Substitutions in an antibody against a phage terminase small subunit

A glutamate on one helix of the target, a P27 family phage terminase small subunit from a Pirellulaceae bacterium, lay where both chains of an antibody Fv converged.

Target sequence: MKHPPPQHLDEQSRAKWSELLPILERRGDVDGGTMDALSCYCSAWSRWTAAEAKVSELGTVVKSPAGFPVANPYVSIAAAAQRQMRQWALELRLTPKSRGRKAESGEESAVSRILRVMDQQEATA

Starting antibody: VH: QVQLVQSGAEVKKPGASVKVSCKASGYDFSSSNINWVRQAPGQGLEWMGWILIRLRATNYAQKVQGRVTMTADTSTSTAYMDLRSLRSDDTAVYYCARLQPEIRGGEVKLMAVWGQGTTVTVSS VL: DIVMTQTPLSLSVTPGQPASISCKSSQSVLFANYMNLLYWYLQKPGQPPQLLIYEASNRASGVPDRFSGSGSGTDFTLKISRVEAEDVGIYYCMQDLRYPKTFGQGTKVEIK

Predicted structure:
């Protein structure tokens, strides 16, 4: 395989890797850094969905050993995983907002273009 | 009343596919998850996976990963389990289930329930 | 995978006598120092399984109080204080802490 999922990923994470890797390949975004970020995203996604399943099954409030209502610990786990997913999704440009930025491949930034023009004017002056 | 009603028995040849349906009634289908569990003749229970309907997320047991697809149709309150590339050792009764009670505010909102089971026989 | 080991695998009981089934997990199923994600099911002959005990010790709705669950971490017990004819079937424990969810081998309870 060209880019197999890391061995530490569970099966659900590996399935998400297989879903998302082609998107990064089409964009030319395959390097060591983006593969590590994809691994982190897939792990967080697996944790998020597993924790959300537990919240659905157990509810957001459970009984402590003393019989008092307390927050289900899976709520916190789901929230943390969701934040990690968002952070890595932005790094990987998987959200509509992060994709709404201009294309970066081969394009000179507006600032860089202005600086180059100014340098050329100074050279002729 | 809360029910899970499954499709009827199936006889298949090796290499074929089977799709078992599980129709829910008496509760809010879209806010729950559905587990699939199978039982080979004379054997114990084996968890196959779940679908978390609200998020359209699935989790499959490694043994069936790559051959199973679990889906849901909220307009008909029906979950589906599609098992492909059938082998003789896939012969089993297949159950859809809510394995645990749904608890809200420390109280049981909805109790566990199992479908009646769907016998799938895979033979040449 | 967490392996769930039940003992005994078969149990023949005189009506009215107590029964006890052990379930041991290969890893702790205790979450957050108090949530034992351990479940007991009864599968009566010709029927789907039905939930008896959730979270180690809570009886499901409609389950008689002669059934009780206890234990924590890796060691769990289902007790039937007085076995009745309707209690015949195969009892399974299941853990739900880690995926895949796993069941014990089953304990067949019969009346002798």
């Amino acid at each position: 395989m060209k880019h197999p999922p890391p061995q530490h990923l569970d099966e659900q994470s590996r399935a998400k890797w297989s879903e998302l890797l082609p998107i990064l390949e089409r964009r030319g975004d395959v390097d060591g850094g983006t593969m590590d970020a994809l691994s982190c995203y897939c792990s967080a996604w697996s944790r998020w969905t597993a924790a959300e399943a537990k919240v659905s099954e157990l509810g957001t409030v459970v009984k402590s050993p003393a019989g008092f209502p307390v927050a289900n610990p899976y709520v916190s786990i789901a929230a943390a995983a969701q934040r990690q997913m968002r952070q890595w999704a932005l790094e990987l440009r998987l959200t509509p907002k992060s994709r709404g930025r201009k294309a970066e491949s081969g394009e000179e930034s507006a600032v860089s273009r202005i600086l180059r023009v100014m340098d050329q004017q100074e050279a002729t002056a | 009343q809360v029910q899970l009603v499954q499709s009827g028995a199936e006889v298949k040849k090796p290499g074929a596919s089977v799709k078992v349906s599980c129709k829910a009634s008496g509760y809010d289908f879209s806010s729950s998850n559905i587990n699939w569990v199978r039982q080979a003749p004379g054997q114990g229970l084996e968890w196959m996976g779940w679908i978390l309907i609200r998020l359209r997320a699935t989790n499959y047991a490694q043994k069936v990963q790559g051959r199973v697809t679990m889906t849901a149709d909220t307009s008909t309150s029906t979950a589906y389990m599609d098992l492909r590339s059938l082998r003789s050792d896939d012969t089993a009764v297949y159950y859809c289930a809510r394995l645990q009670p749904e608890i809200r505010g420390g109280e049981v909102k909805l109790m566990a329930v199992w479908g009646q089971g769907t016998t799938v026989t895979v033979s040449s | 995978d967490i392996v769930m080991t039940q003992t005994p695998l078969s149990l023949s009981v005189t009506p009215g006598q107590p029964a006890s089934i052990s379930c041991k997990s290969s890893q702790s199923v205790l979450f957050a120092n108090y949530m034992n994600l351990l479940y007991w099911y009864l599968q009566k002959p010709g029927q789907p399984p039905q939930l008896l005990i959730y979270e180690a010790s809570n009886r499901a709705s409609g389950v008689p109080d002669r059934f009780s669950g206890s234990g924590s971490g890796t060691d769990f017990t289902l007790k039937i204080s007085r076995v009745e004819a309707e209690d015949v079937g195969i009892y399974y424990c299941m853990q739900d802490l880690r995926y895949p969810k796993t069941f014990g081998q089953g304990t067949k309870v019969e009346i002798k």

That glutamate was Glu57, with residues numbered sequentially along each chain. At the start it hydrogen-bonded to heavy-chain Asn33 and formed a salt bridge with light-chain Lys101. CDR-H2 covered the target helix from Trp48 to Ala53, while CDR-L1 rested on a patch around target Pro73 and Tyr74. Each mutant was built from the working design, the best so far, and compared with it. All structures and binding effects here came from computation, not measurement.

Mutant 1. With heavy-chain p.Leu99Pro, predicted binding went up. The leucine in CDR-H3 had made no steady contact, whereas proline packed against target Glu57. Heavy-chain Asn33 also gained a backbone hydrogen bond to target Ser56, although light-chain Tyr99 left target Ala50. Proline restricts the backbone, so it may have held the loop in a shape suited to this helix. The substitution was kept.

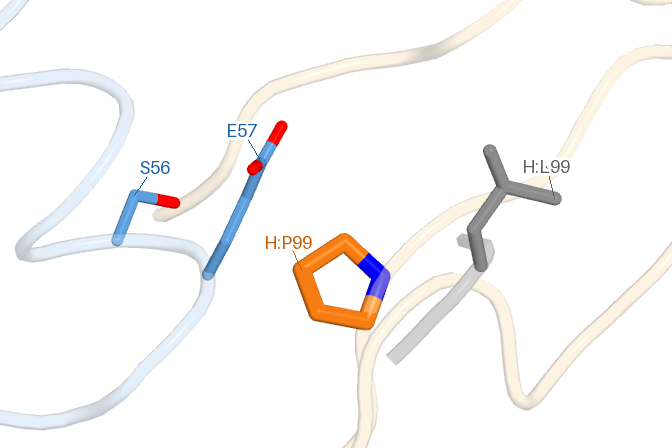
Heavy-chain p.Leu99Pro near target Ser56 and Glu57, with the old binder laid onto the new pose, the old side chain gray, the new one orange and target residues blue. Here and below, any dashes link polar atoms that lie close in one sampled model; the description keeps to bonds found in a majority of the models.

Mutant 2. For heavy-chain p.Leu110Val, the computed effect on binding was favorable. Both side chains packed against target Glu57 from CDR-H3, and elsewhere heavy-chain Leu55 lost its contact with target Val117. Valine is shorter and branches closer to the backbone, but the contacts did not explain the gain. Val110 joined Pro99 in the working design.

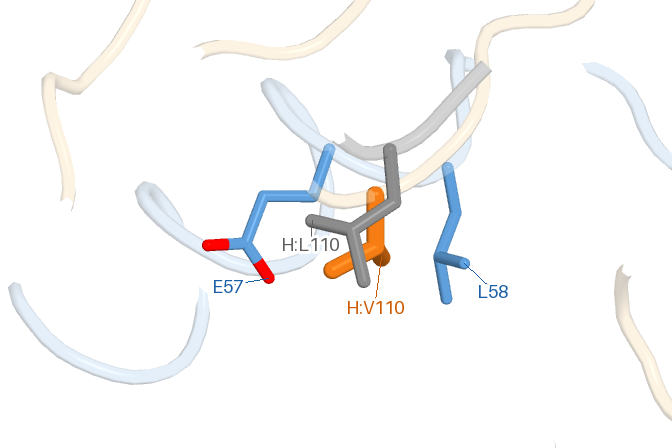
Heavy-chain p.Leu110Val beside target Glu57 and Leu58.

Mutant 3. Predicted affinity after heavy-chain p.Arg56Lys/p.Thr58Asn was essentially unchanged. Neither arginine nor lysine at CDR-H2 position 56 held a steady contact in this comparison. Position 58 kept its backbone hydrogen bond to target Gln12, a kind of bond that can survive a change of side chain. The pair was not carried forward.

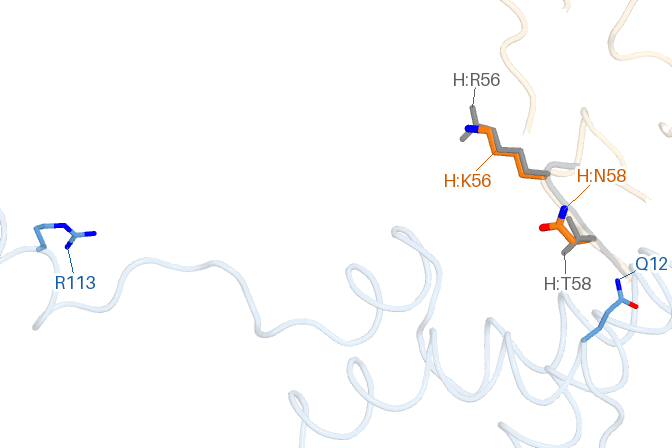
Heavy-chain p.Arg56Lys/p.Thr58Asn with target Gln12 and Arg113.

Mutant 4. Heavy-chain p.Arg54Lys gave no real change in modelled binding. This CDR-H2 arginine had formed a salt bridge with target Glu52 in the starting antibody, but in the working design it only grazed target Gln121. Lysine kept the positive charge and found no lasting partner, so there was probably little to lose. Arginine stayed.

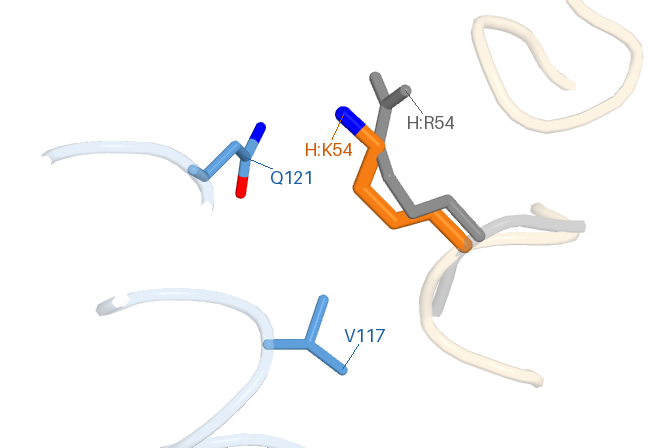
Heavy-chain p.Arg54Lys with target Val117 and Gln121.

Mutant 5. In the model, heavy-chain p.Asn33Asp/p.Leu52Pro appeared to leave the antibody far worse at binding. Asn33 in CDR-H1 had hydrogen-bonded to target Ser56 and Glu57, and Leu52 in CDR-H2 had rested on target Glu52 and Ala53. The mutant could not be placed reliably on the target. Aspartate may have repelled Glu57, and proline may have distorted CDR-H2, but their effects could not be separated. Both were dropped.

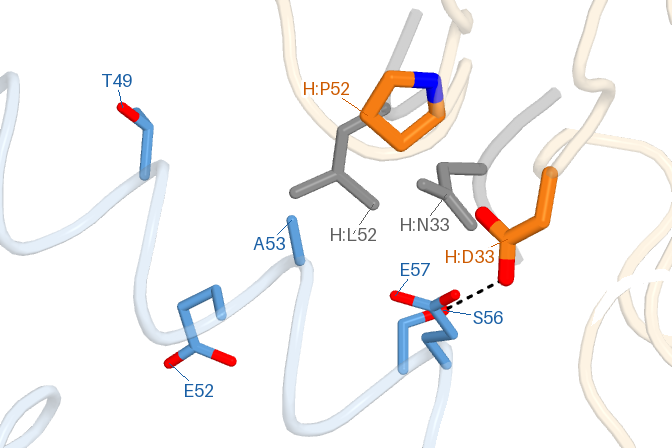
Heavy-chain p.Asn33Asp/p.Leu52Pro with target Thr49, Glu52, Ala53, Ser56 and Glu57.

Mutant 6. With heavy-chain p.Asn35Arg, predicted binding went down. The CDR-H1 asparagine had hydrogen-bonded to target Glu57, and arginine replaced that bond with packing and a salt bridge. However, neighboring heavy-chain Asn33 lost both its hydrogen bond and its packing with Glu57. The long side chain seems to have disrupted an arrangement worth more than the new charge pair, and Asn35 was retained.

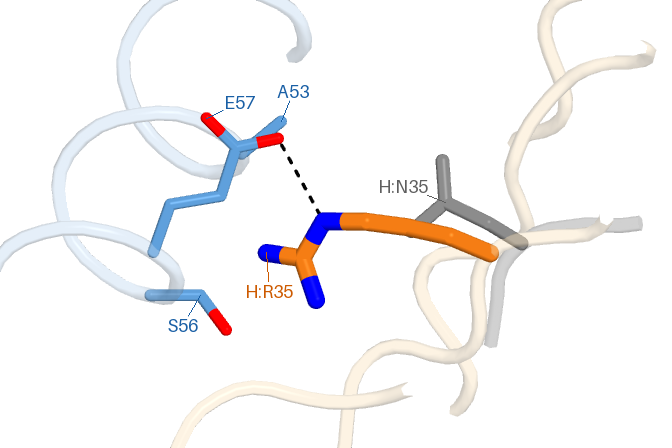
Heavy-chain p.Asn35Arg near target Ala53, Ser56 and Glu57.

Mutant 7. The computed effect of heavy-chain p.Leu55Lys/p.Val110His on binding was strongly unfavorable. Leu55 in CDR-H2 had lain against target Trp48 and Glu52, and Val110 against target Glu57. No dependable binding pose emerged for the mutant. Lysine may have spoiled the nonpolar contact with the tryptophan, or histidine may have fitted poorly in CDR-H3. Neither was tested alone, and neither was kept.

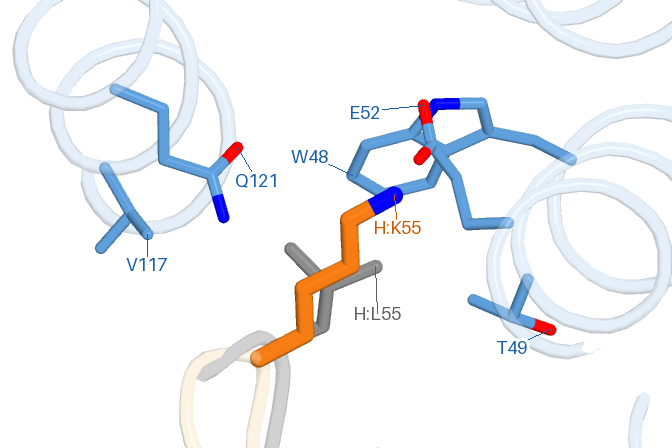
Heavy-chain p.Leu55Lys, laid onto the earlier design's pose, near target Trp48, Thr49, Glu52, Val117 and Gln121.

Mutant 8. Expected affinity after light-chain p.Asp96Ser was about the same. The CDR-L3 aspartate had formed a salt bridge with target Lys54 while sitting close to the like charge of target Glu57. Serine kept the backbone hydrogen bond to Lys54 and exchanged the salt bridge for a hydrogen bond. Removing an attraction and a repulsion together may have balanced out. The working design remained as it was.

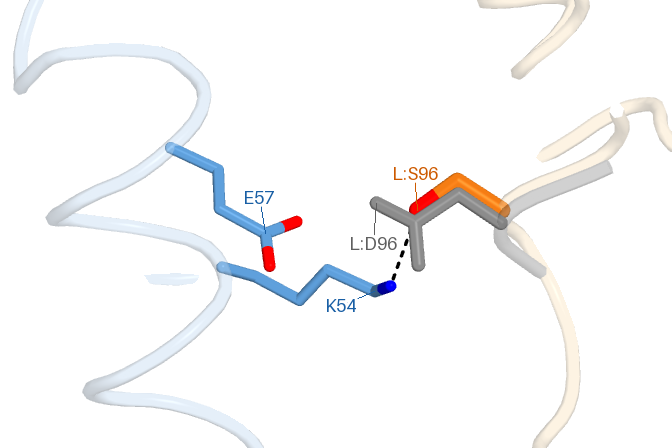
Light-chain p.Asp96Ser beside target Lys54 and Glu57.

Mutant 9. Light-chain p.Tyr34Ile brought no appreciable change in predicted binding. The CDR-L1 tyrosine had packed against target Ser64 and Pro65, whereas isoleucine settled on target Val70 and Pro73. One patch of contact was apparently traded for another of similar value, and tyrosine stayed.

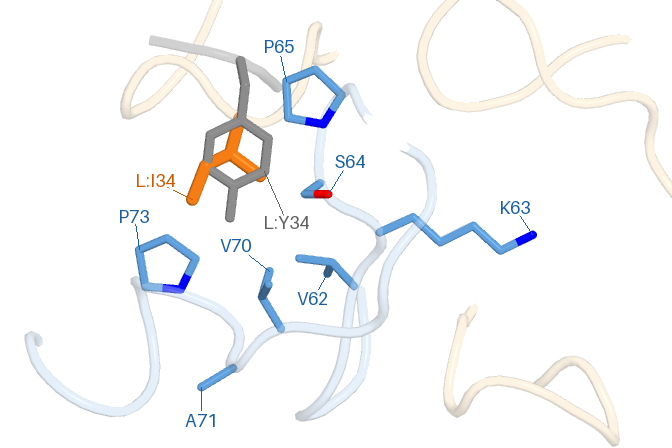
Light-chain p.Tyr34Ile among target residues including Ser64, Pro65, Val70 and Pro73.

Mutant 10. In the model, heavy-chain p.Asn35Arg/light-chain p.Leu97Phe appeared to leave a much poorer binder. Arginine again formed a salt bridge with target Glu57, while heavy-chain Asn33 and Val108 lost their packing on that residue. At CDR-L3 position 97, leucine and phenylalanine alike only brushed target Lys54 and Tyr74. The drop exceeded that with arginine alone, suggesting an added cost from phenylalanine, although its own contacts did not show why. The pair was discarded.

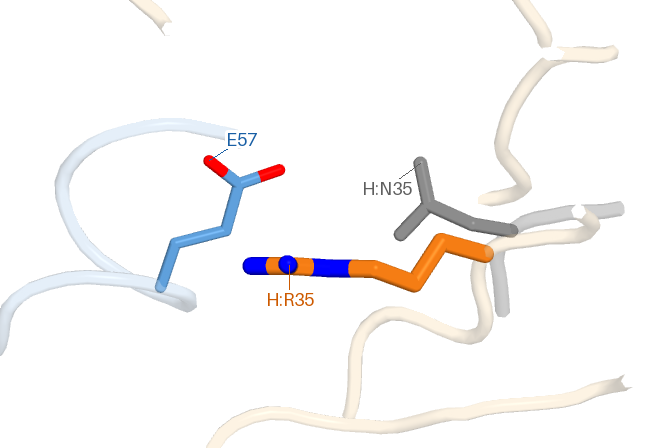
Heavy-chain p.Asn35Arg beside target Glu57.

Mutant 11. With heavy-chain p.Asn35Tyr, computed binding fell. Tyrosine preserved a hydrogen bond to target Glu57 and added packing, and light-chain Tyr99 gained a hydrogen bond there too. Yet heavy-chain Asn33 lost its hold on Glu57, as it had with arginine. Two chemically different large residues had produced a similar disturbance, which suggested that position 35 had little room to spare. Asparagine remained.

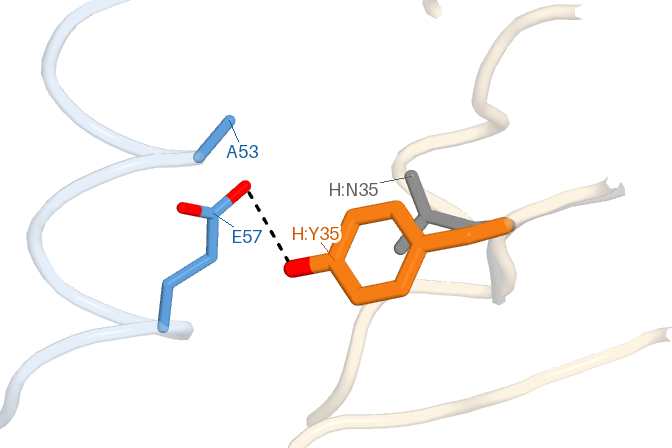
Heavy-chain p.Asn35Tyr near target Ala53 and Glu57.

Mutant 12. For heavy-chain p.Leu52Asp, the predicted effect on binding was severely unfavorable. Leucine had covered target Glu52 and Ala53, and with aspartate the complex could not be modelled with confidence. The likely cause was the loss of nonpolar packing, compounded by a negative charge next to Glu52. Mutant 5, which had also removed this leucine, was consistent with that reading. The substitution was rejected.

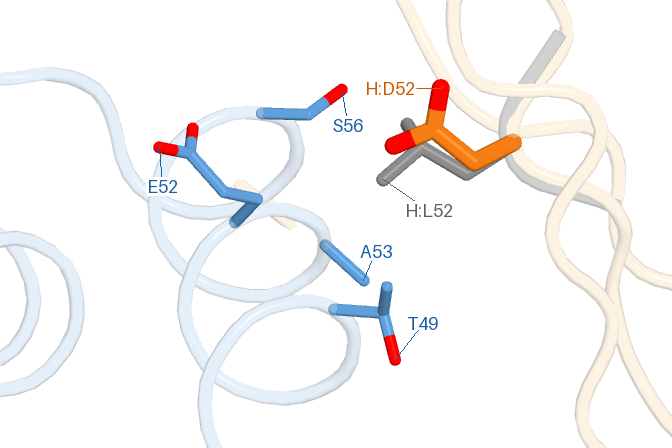
Heavy-chain p.Leu52Asp, laid onto the earlier design's pose, near target Thr49, Glu52, Ala53 and Ser56.

Mutant 13. Modelled affinity after heavy-chain p.Val110Asn was roughly unchanged. Asparagine packed against target Glu57 as valine had, and elsewhere heavy-chain Ala57 gained contact with target Trp45. Position 110 therefore did not seem to require a nonpolar side chain. Valine stayed in the working design.

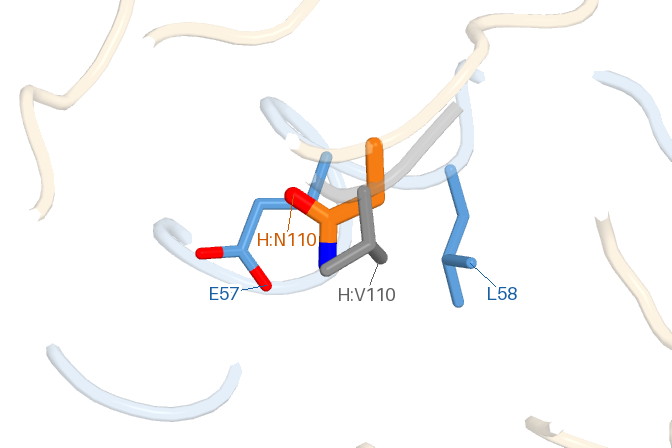
Heavy-chain p.Val110Asn beside target Glu57 and Leu58.

Mutant 14. Heavy-chain p.Val110Tyr made little difference to predicted binding. Tyrosine hydrogen-bonded to the backbone of target Glu57 in place of valine's packing. Within CDR-H3, Pro101 gained contacts with target Leu58 and Gly59 as Val108 lost them, so the loop may have adjusted at little net cost. Because this large ring was tolerated, small size alone could not explain valine's earlier advantage over leucine. Tyrosine was not adopted.

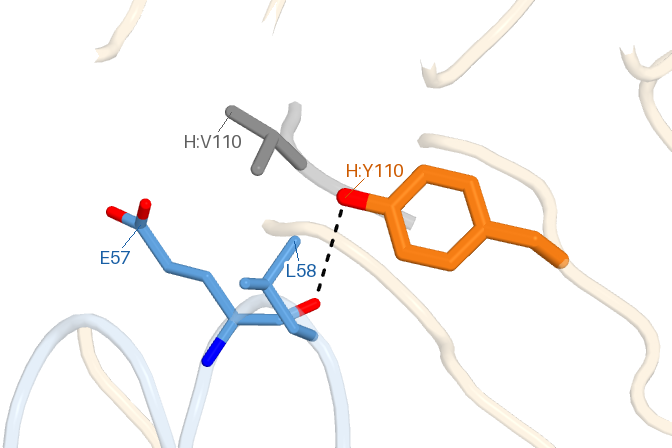
Heavy-chain p.Val110Tyr near target Glu57 and Leu58, with the old binder laid onto the new pose.

Mutant 15. In the model, light-chain p.Leu37His/p.Asp96Ser appeared to leave the antibody better at binding. Leu37 in CDR-L1 had touched target Leu58, whereas histidine packed against target Lys54 and Tyr74 and hydrogen-bonded to the tyrosine. Ser96 again hydrogen-bonded to Lys54. Heavy-chain Pro101 gained packing on target Glu57 and Leu58, while heavy-chain Asn33 lost its Glu57 contacts, so those were evidently not indispensable. Since serine alone had been neutral, the gain probably came from the polar histidine ring, by itself or in concert with serine. Both substitutions were kept.

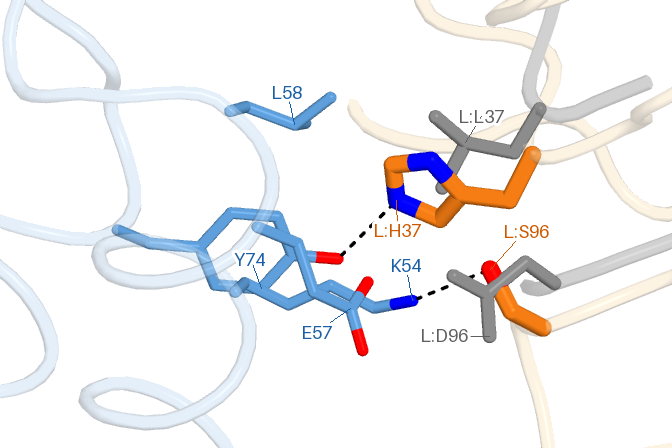
Light-chain p.Leu37His/p.Asp96Ser with target Lys54, Glu57, Leu58 and Tyr74.

Mutant 16. With heavy-chain p.Asp28Thr, expected binding stayed about level. Neither residue at this CDR-H1 position made a steady contact, which probably explains why removing the charge mattered little. Elsewhere, heavy-chain Arg54 gained a salt bridge with target Glu52, and heavy-chain Arg56 lost its packing on target Arg113. The substitution was left out.

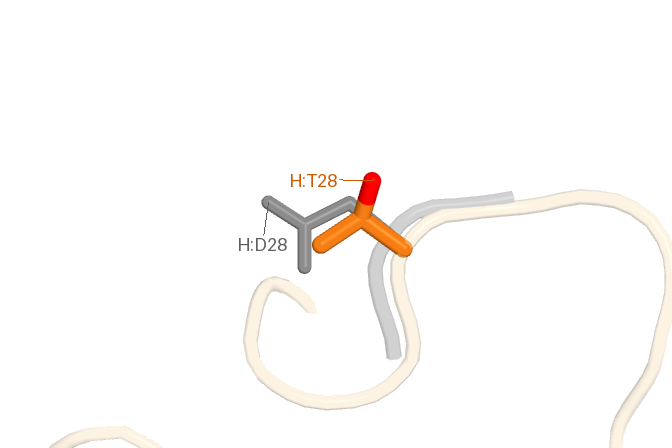
Heavy-chain p.Asp28Thr, with no target residue close enough to be drawn.

The best design overall was mutant 15, carrying heavy-chain p.Leu99Pro/p.Leu110Val and light-chain p.Leu37His/p.Asp96Ser. It was predicted to bind far better than the starting antibody, and its interface was modelled with confidence.

Final antibody: VH: QVQLVQSGAEVKKPGASVKVSCKASGYDFSSSNINWVRQAPGQGLEWMGWILIRLRATNYAQKVQGRVTMTADTSTSTAYMDLRSLRSDDTAVYYCARPQPEIRGGEVKVMAVWGQGTTVTVSS VL: DIVMTQTPLSLSVTPGQPASISCKSSQSVLFANYMNHLYWYLQKPGQPPQLLIYEASNRASGVPDRFSGSGSGTDFTLKISRVEAEDVGIYYCMQSLRYPKTFGQGTKVEIK

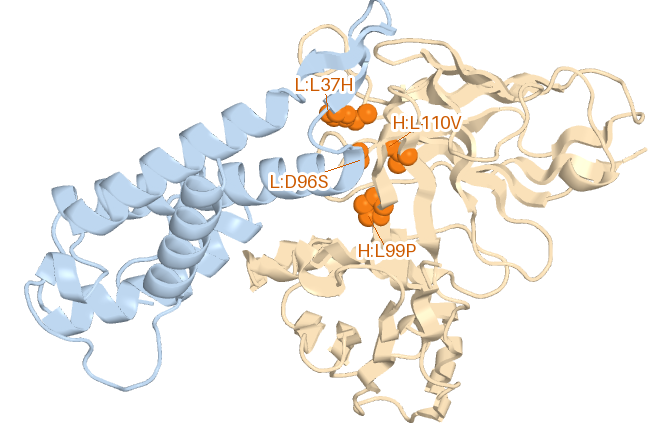
The whole final complex, with the target pale blue, the binder pale orange and the side chains that differ from the start as orange spheres.

The predictions favored close packing around target Glu57, supplied by heavy-chain Pro99 and Pro101, alongside a salt bridge from light-chain Lys101. At heavy-chain position 110 they preferred valine to leucine, with asparagine and tyrosine about as good as valine. Along the target helix from Trp48 to Ala53, the interface rested on nonpolar heavy-chain Trp50, Leu52 and Leu55, with the clearest evidence for Leu52. Near target Lys54 and Tyr74, the favored combination was hydrogen-bonding light-chain His37 and Ser96, while nonpolar light-chain Phe31 and Met35 covered the patch around target Pro73.

The predictions disfavored large side chains at heavy-chain position 35, even those that bonded to Glu57, and an acidic residue at heavy-chain position 52. They also argued against heavy-chain p.Asn33Asp/p.Leu52Pro and p.Leu55Lys/p.Val110His as pairs, and offered little reward for changes at positions that scarcely reached the target. Overall, they favored preserving the nonpolar cover of the helix and adding polar contacts where there was room for them.